# Sequence variants of a minibinder against a BppU N-terminal domain-containing protein

The target was a BppU N-terminal domain-containing protein.

Target sequence: MADAVASQTIVDGRKNVVMKFTNVSDGTGESAVLKVDVSALSGAPSSVRIMRCHYVTTGMSVRVLWDATTDVLAFQTPTDGEGTLDFTAFGGLPNNAGAGVTGDIMFTTVGHTAADAYTIILEMEKS

Starting minibinder sequence: MKHRVIAIYQEFLQTLYEADLELAGSPEAERRVGRIYASVQRSLQRLRSEGDDSYEDSLRWIRNAEYNIRMIRRIVAEYNN

A model of the two together, with the target as the first chain:
Amino acid sequence: MADAVASQTIVDGRKNVVMKFTNVSDGTGESAVLKVDVSALSGAPSSVRIMRCHYVTTGMSVRVLWDATTDVLAFQTPTDGEGTLDFTAFGGLPNNAGAGVTGDIMFTTVGHTAADAYTIILEMEKS
Amino acid sequence: MKHRVIAIYQEFLQTLYEADLELAGSPEAERRVGRIYASVQRSLQRLRSEGDDSYEDSLRWIRNAEYNIRMIRRIVAEYNN
Repeated sequence: MADAVASQTIVDGRKNVVMKFTNVSDGTGESAVLKVDVSALSGAPSSVRIMRCHYVTTGMSVRVLWDATTDVLAFQTPTDGEGTLDFTAFGGLPNNAGAGVTGDIMFTTVGHTAADAYTIILEMEKS
Repeated sequence: MKHRVIAIYQEFLQTLYEADLELAGSPEAERRVGRIYASVQRSLQRLRSEGDDSYEDSLRWIRNAEYNIRMIRRIVAEYNN
């Protein structure tokens, strides 16, 4: 079986992208699952910066990863909580992945058990 | 200064990620690293990029983040011994 996941593009403008991701876990979890495919965004930018992350997590945490040959952690949510990680004061969080960087963003769940859940909204800026 | 804060934050996150992989078998070490993460993350969210004290506050934040990078590495080294 698999976690119940969904994604929604809320904004895909000239520079700004806002996407919402949800998960209700059956205990399977997610491992480096594609969430933001930059080639599918309008204008096919080579990358995005993460400006804000709004999250609600219940029972599990989420590693947000820059996709590359070796994935690079963008940030991680707490296991139980709600809040906003705001990078706008510092110009946003750039993609700092190395060899094989694609520009894409992946999620990995950590500590997932059945009925754990997340809602994550990423506010991004095309680079 | 903005670029330096973000660069150190990204180094801290990489250090944290590597530590989480190393410490999976020790709940005590994971909790200690988790408290360090929460503290550094919260202080970043309070940090201002403009204002009279922003430069000094950013330097203090950077020094604290660098100290916590070293602390995480020490925790991992202690776990592996």

All structures and outcomes below were computational predictions, not laboratory measurements.

## 1. L13->A

L13->A, in binder helix 1, was predicted to stabilize the complex greatly. Leucine had touched target L73 and F75, whereas alanine reached only L73, and binder Q41 gained a hydrogen bond to the backbone of target Q76. An improvement from a smaller side chain suggested that leucine had crowded this target strand and kept the helices from settling against it. The candidate became the current lead.

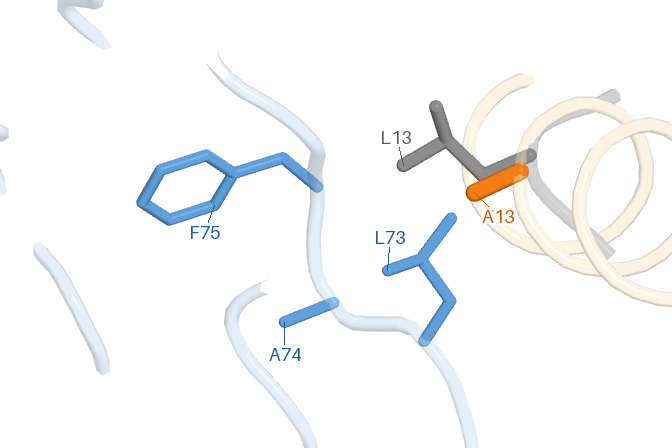
L13->A beside target L73, A74 and F75, with the old side chain in gray, the new one in orange and target residues in blue. Only one of the repeated predictions is pictured each time, with dashes for its possible hydrogen bonds; the discussion ignores those that don't recur across predictions.

## 2. Q10->S

With Q10->S in helix 1, the candidate was predicted to bind more weakly than the current lead. Glutamine had lain against target loop residues L93, P94 and N96 and formed a hydrogen bond to the P94 backbone. Serine only grazed N96. Although also polar, it was probably too short to span the gap, and Q10 was retained.

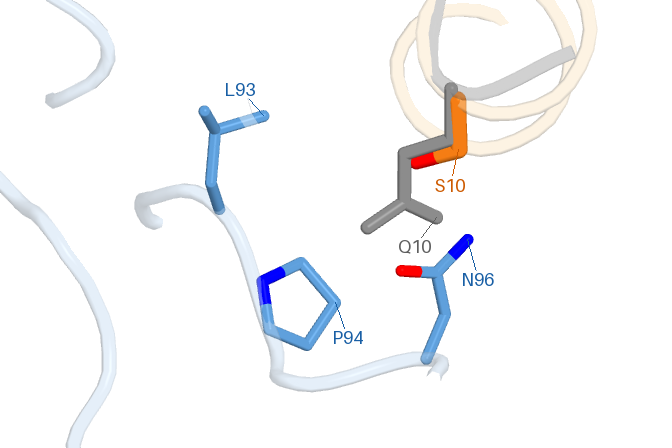
Q10->S with target L93, P94 and N96.

## 3. L47->Y

The helix 2 edit L47->Y was predicted to destabilize the complex severely and was dropped. Leucine had rested on target F90, while tyrosine met A89 instead. Binder R48 gained a salt bridge with target D86, but binder Q10 lost target L93, and binder Q41 lost both target L85 and its hydrogen bond to the Q76 backbone. The larger ring may have shifted the binder across the site.

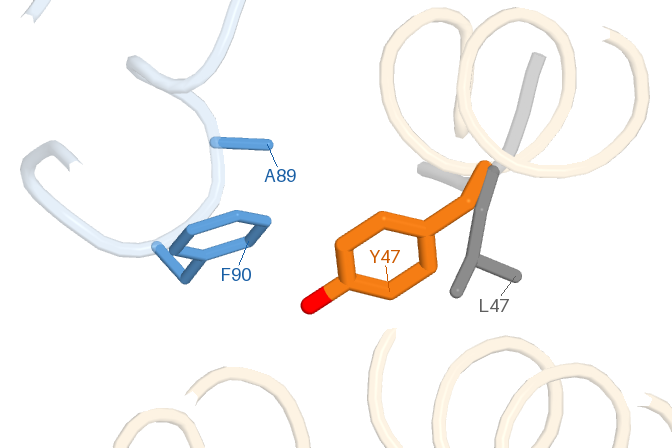
L47->Y next to target A89 and F90.

## 4. S49->E

Weaker binding was predicted for S49->E, in helix 2. Serine had contacted target A89 and F90 and hydrogen-bonded to the A89 backbone. Glutamate still touched A89 but lost the rest. A long, charged side chain that normally cannot donate a hydrogen bond was probably a poor substitute for a small hydroxyl against this loop. The current lead was unchanged.

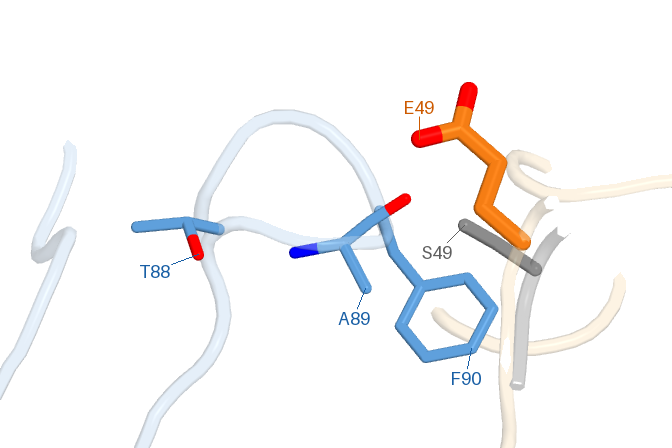
S49->E alongside target T88, A89 and F90.

## 5. A13->F

The candidate carrying A13->F in helix 1 was predicted to bind far more weakly and was set aside. Alanine had touched target L73, but the phenylalanine variant could not be placed reliably on the target, so its contacts could not be compared. The order of alanine, then leucine, then phenylalanine among the variants was not fully established, but both larger residues fared poorly against alanine, suggesting limited room.

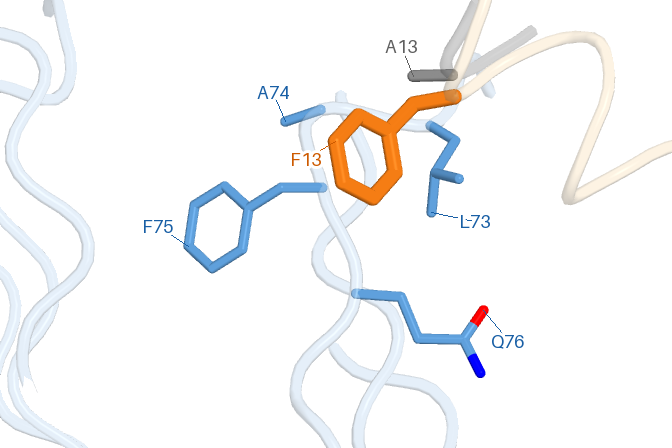
A13->F near target L73, A74, F75 and Q76.

## 6. I6->L/R32->L

Together, I6->L/R32->L, in helices 1 and 2, were predicted to destabilize the complex. Isoleucine had contacted target F90, L93 and P94, and leucine no longer reached L93. Binder Q10 also lost its packing against target L93 and P94, and binder L47 left target F90. Position 32 had no consistent target contact before or after. The losses involved the target's hydrophobic loop, but neither edit could be blamed alone, and neither was kept.

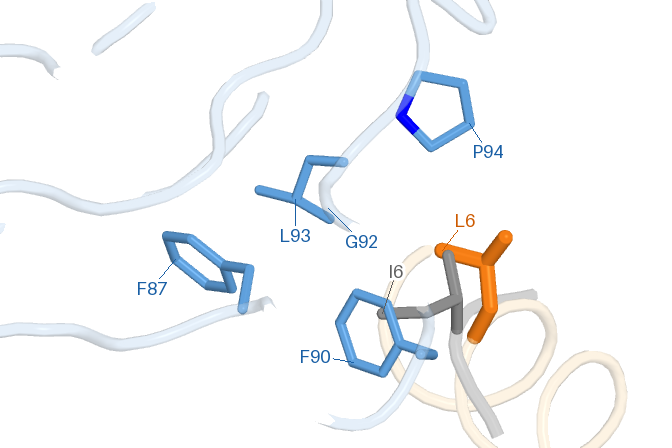
I6->L among target F87, F90, G92, L93 and P94.

## 7. D20->E

D20->E, in helix 1, left predicted binding essentially unchanged. Both acids formed a salt bridge with target R63, and the longer glutamate also leaned against R63 and hydrogen-bonded to target Q76. These additions brought no clear benefit, perhaps because ordering a more flexible side chain offset them. The current lead kept D20.

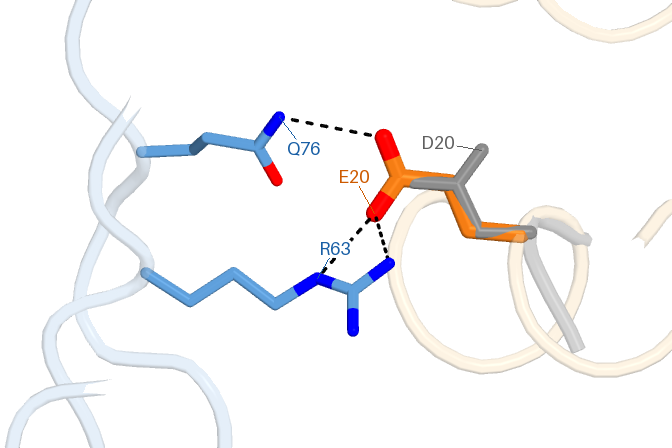
D20->E with target R63 and Q76.

## 8. R48->A/D52->A

The candidate with R48->A/D52->A, in helix 2 and the following loop, was predicted to bind more tightly. Arginine had only brushed target F90 and aspartate had made no lasting contact, whereas both alanines sat against the F90 ring. A hydrogen bond to the target A89 backbone passed from binder S49 to binder K2, and binder Y9 lost target L93. Small nonpolar groups plausibly suited the aromatic ring better than charged ones, although their separate contributions were unresolved. Both edits entered the current lead.

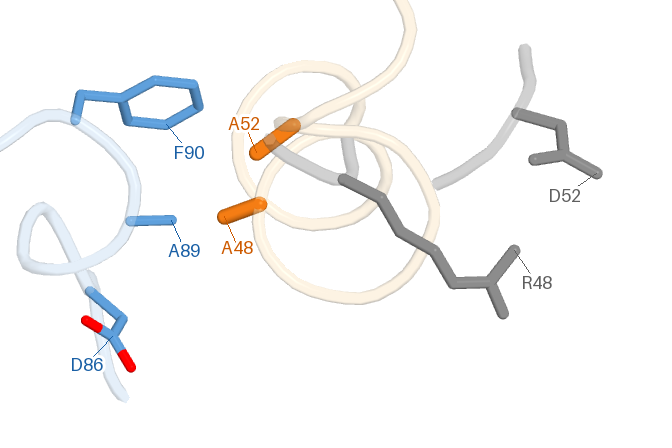
R48->A/D52->A near target D86, A89 and F90, with the previous binder superimposed on the new pose.

## 9. Q10->F

A large loss of predicted stability followed Q10->F in helix 1. Phenylalanine still contacted target L93, P94 and N96, but its ring could not form glutamine's hydrogen bond to the P94 backbone. Nearby, binder I6 lost target L93 and P94, and binder Y9 exchanged target F75 for L93. Covering the same residues thus appeared insufficient without the amide, and the edit was discarded.

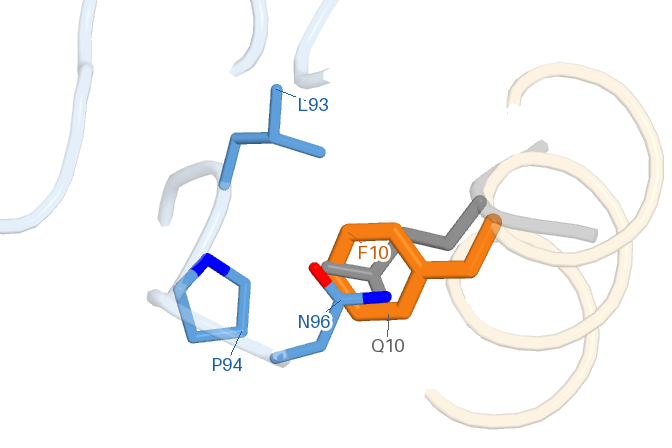
Q10->F beside target L93, P94 and N96.

## 10. V5->L/Q41->F

For V5->L/Q41->F, in helices 1 and 2, the prediction was much weaker binding. Valine had rested against target F90, which leucine scarcely reached. F41 preserved the contact with target L85 but gave up the hydrogen bond to the Q76 backbone. Among other shifts, binder K2 lost its bond to target A89, while binder Y9 gained target F90 and L93. Either edit could have caused the decline, and the current lead stood.

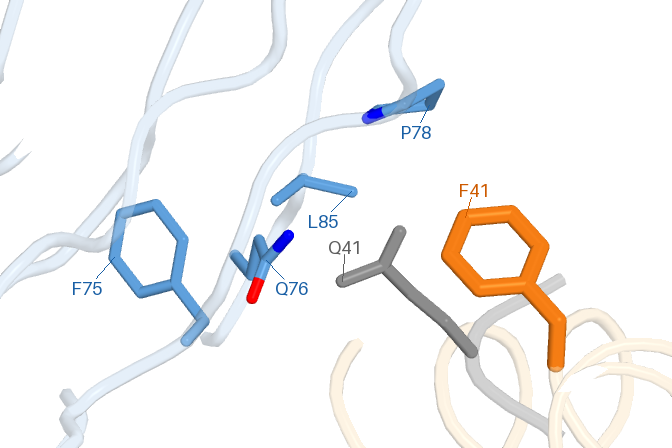
Q41->F with target F75, Q76, P78 and L85.

## 11. Q41->Y/A48->F

Q41->Y/A48->F, both in helix 2, were predicted to destabilize the complex strongly. Y41 traded glutamine's interactions with target Q76 and L85 for a hydrogen bond to target Y55 and contact with P78. F48 extended beyond target F90 to D86 and F87. Meanwhile, binder L44 lost target F87, binder L16 lost target Q76, and binder Q45 lost its bond to the target D86 backbone. One or both rings may have displaced these interactions, and the pair was not carried forward.

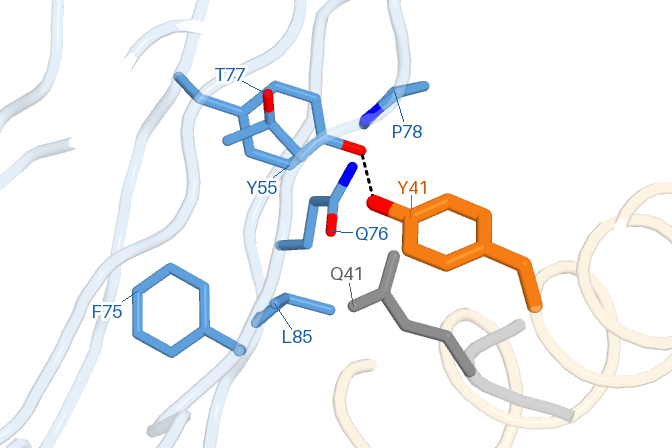
Q41->Y amid target Y55, F75, Q76, T77, P78 and L85.

## 12. Q10->L/A52->L

Combining Q10->L/A52->L, in helix 1 and the loop after helix 2, gave a candidate predicted to bind much more weakly. L10 retained only target N96, losing L93, P94 and the backbone hydrogen bond. L52 touched target A89 as well as F90, while binder K2 lost F90 and binder I6 lost target P94. The result agreed with the earlier replacements of Q10, though added bulk at position 52 may have contributed. Neither edit was retained.

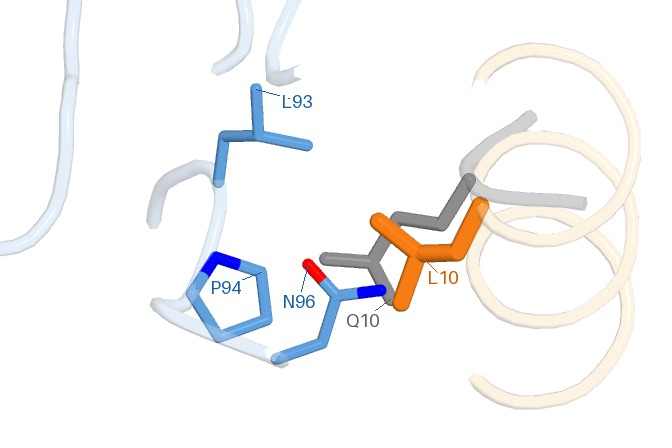
Q10->L near target L93, P94 and N96.

## 13. K2->Y/L16->I

The helix 1 pair K2->Y/L16->I was predicted to weaken binding. Tyrosine stayed against target F90 but lacked lysine's hydrogen bond to the A89 backbone. Leucine at position 16 had touched target Q76, whereas isoleucine, which branches closer to the backbone, made no persistent contact. Binder A13 also lost target L73, and binder Q41 its bond to Q76. Losses at either edited site could have been responsible, and the current lead remained in place.

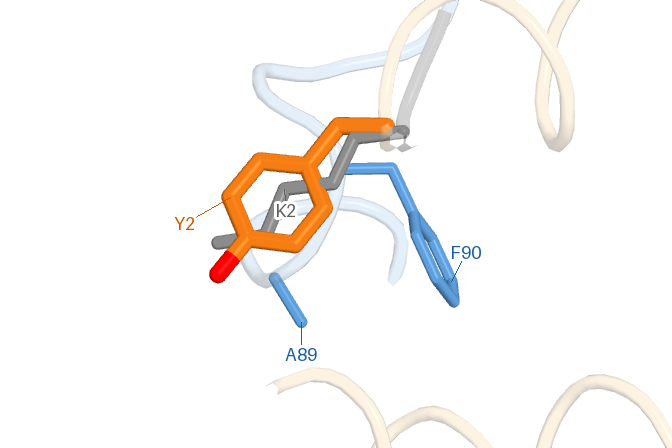
K2->Y next to target A89 and F90.

## 14. L16->F

With L16->F in helix 1, the candidate was predicted to bind more tightly. Phenylalanine kept leucine's contact with target Q76 and added L73. Binder Q14 gained contact with target V72 and a hydrogen bond to the L73 backbone, although binder Y9 lost target F75 and binder A13 lost L73. The broader ring probably covered this strand more fully than leucine could. This candidate became the current lead.

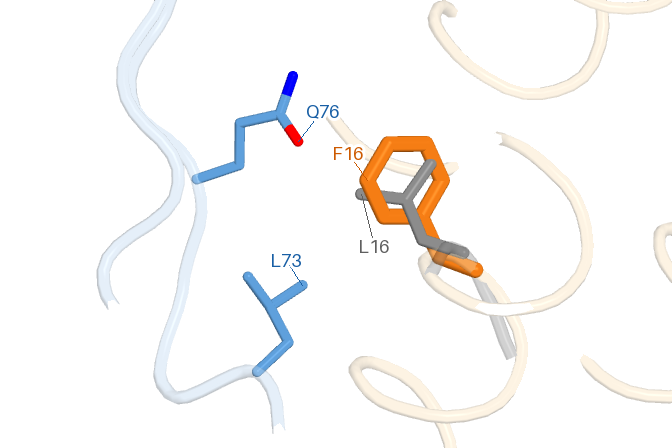
L16->F alongside target L73 and Q76.

## 15. K2->R

Predicted stability was about the same after K2->R, at the start of helix 1. Arginine maintained the contact with target F90 but not the hydrogen bond to the A89 backbone, and binder A52 lost contact with F90. Those interactions therefore seemed dispensable in this setting. With no advantage from the edit, K2 was kept.

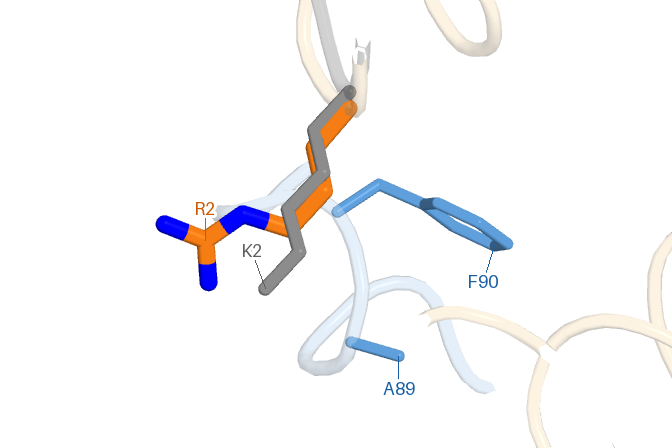
K2->R beside target A89 and F90.

## 16. I6->L

On its own, I6->L in helix 1 was predicted to bind about as tightly as the current lead. Leucine contacted target F90, L93 and P94 just as isoleucine had, consistent with their similar size and hydrophobicity. The decline in candidate 6 may thus have involved R32->L, but the lead had changed in between, so that comparison was inconclusive. I6 was retained.

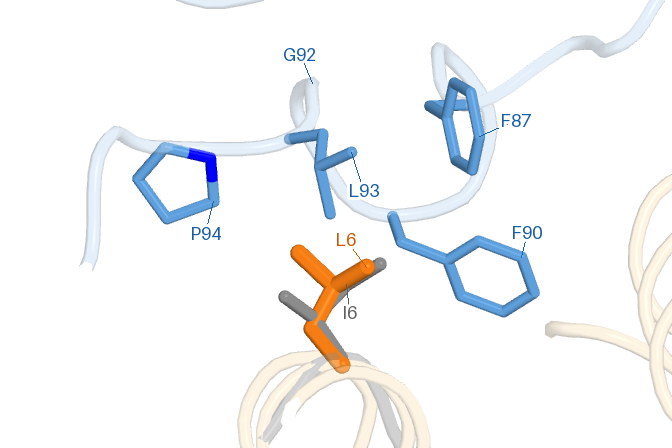
I6->L with target F87, F90, G92, L93 and P94.

## Final design and interface preferences

Candidate 14 was the best overall. It carried L13->A/L16->F/R48->A/D52->A, had a confidently modelled interface, and was predicted to bind far more tightly than the starting design.

Final sequence: MKHRVIAIYQEFAQTFYEADLELAGSPEAERRVGRIYASVQRSLQRLASEGADSYEDSLRWIRNAEYNIRMIRRIVAEYNN

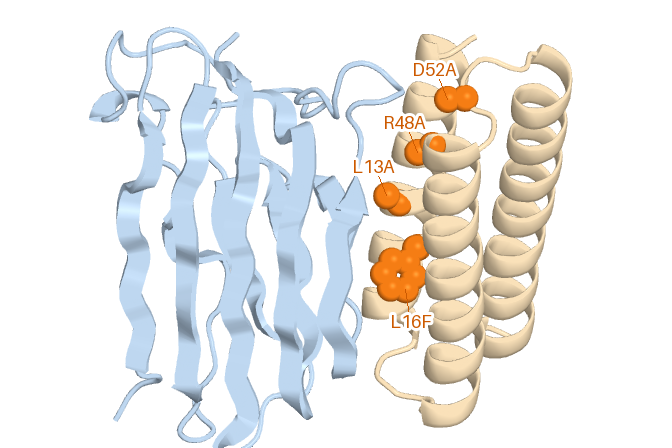
The whole final complex, with the target in pale blue, the binder in pale orange and side chains that differ from the start as orange spheres.

The predictions favored a largely nonpolar surface around the target loop bearing F87, F90, L93 and P94. Binder K2, V5, I6, L44, L47, A48 and A52 surrounded target F90, while binder Y9 met target F87 and L93. Alanines at 48 and 52 were preferred as a pair over the charged originals. In the final background, position 6 accepted isoleucine or leucine, and position 2 lysine or arginine.

Along the target strands, the predictions favored a small residue at binder position 13 and an aromatic ring at 16, with binder Y17 covering target R63, L65 and L73. Either acid at position 20 could pair with target R63. Hydrogen bonds to the target backbone completed the interface, running from binder Q10 to P94, Q14 to L73, Y37 and Q41 to Q76, and Q45 to D86. Among these, Q10 had the clearest support, apparently needing both glutamine's reach and its amide.

The predictions disfavored bulk at binder position 13, tyrosine at 47, glutamate at 49 and every tested replacement of Q10. Aromatic residues at 41 and bulky hydrophobic residues at 48 or 52 also appeared in candidates predicted to bind much more weakly, though only alongside other edits.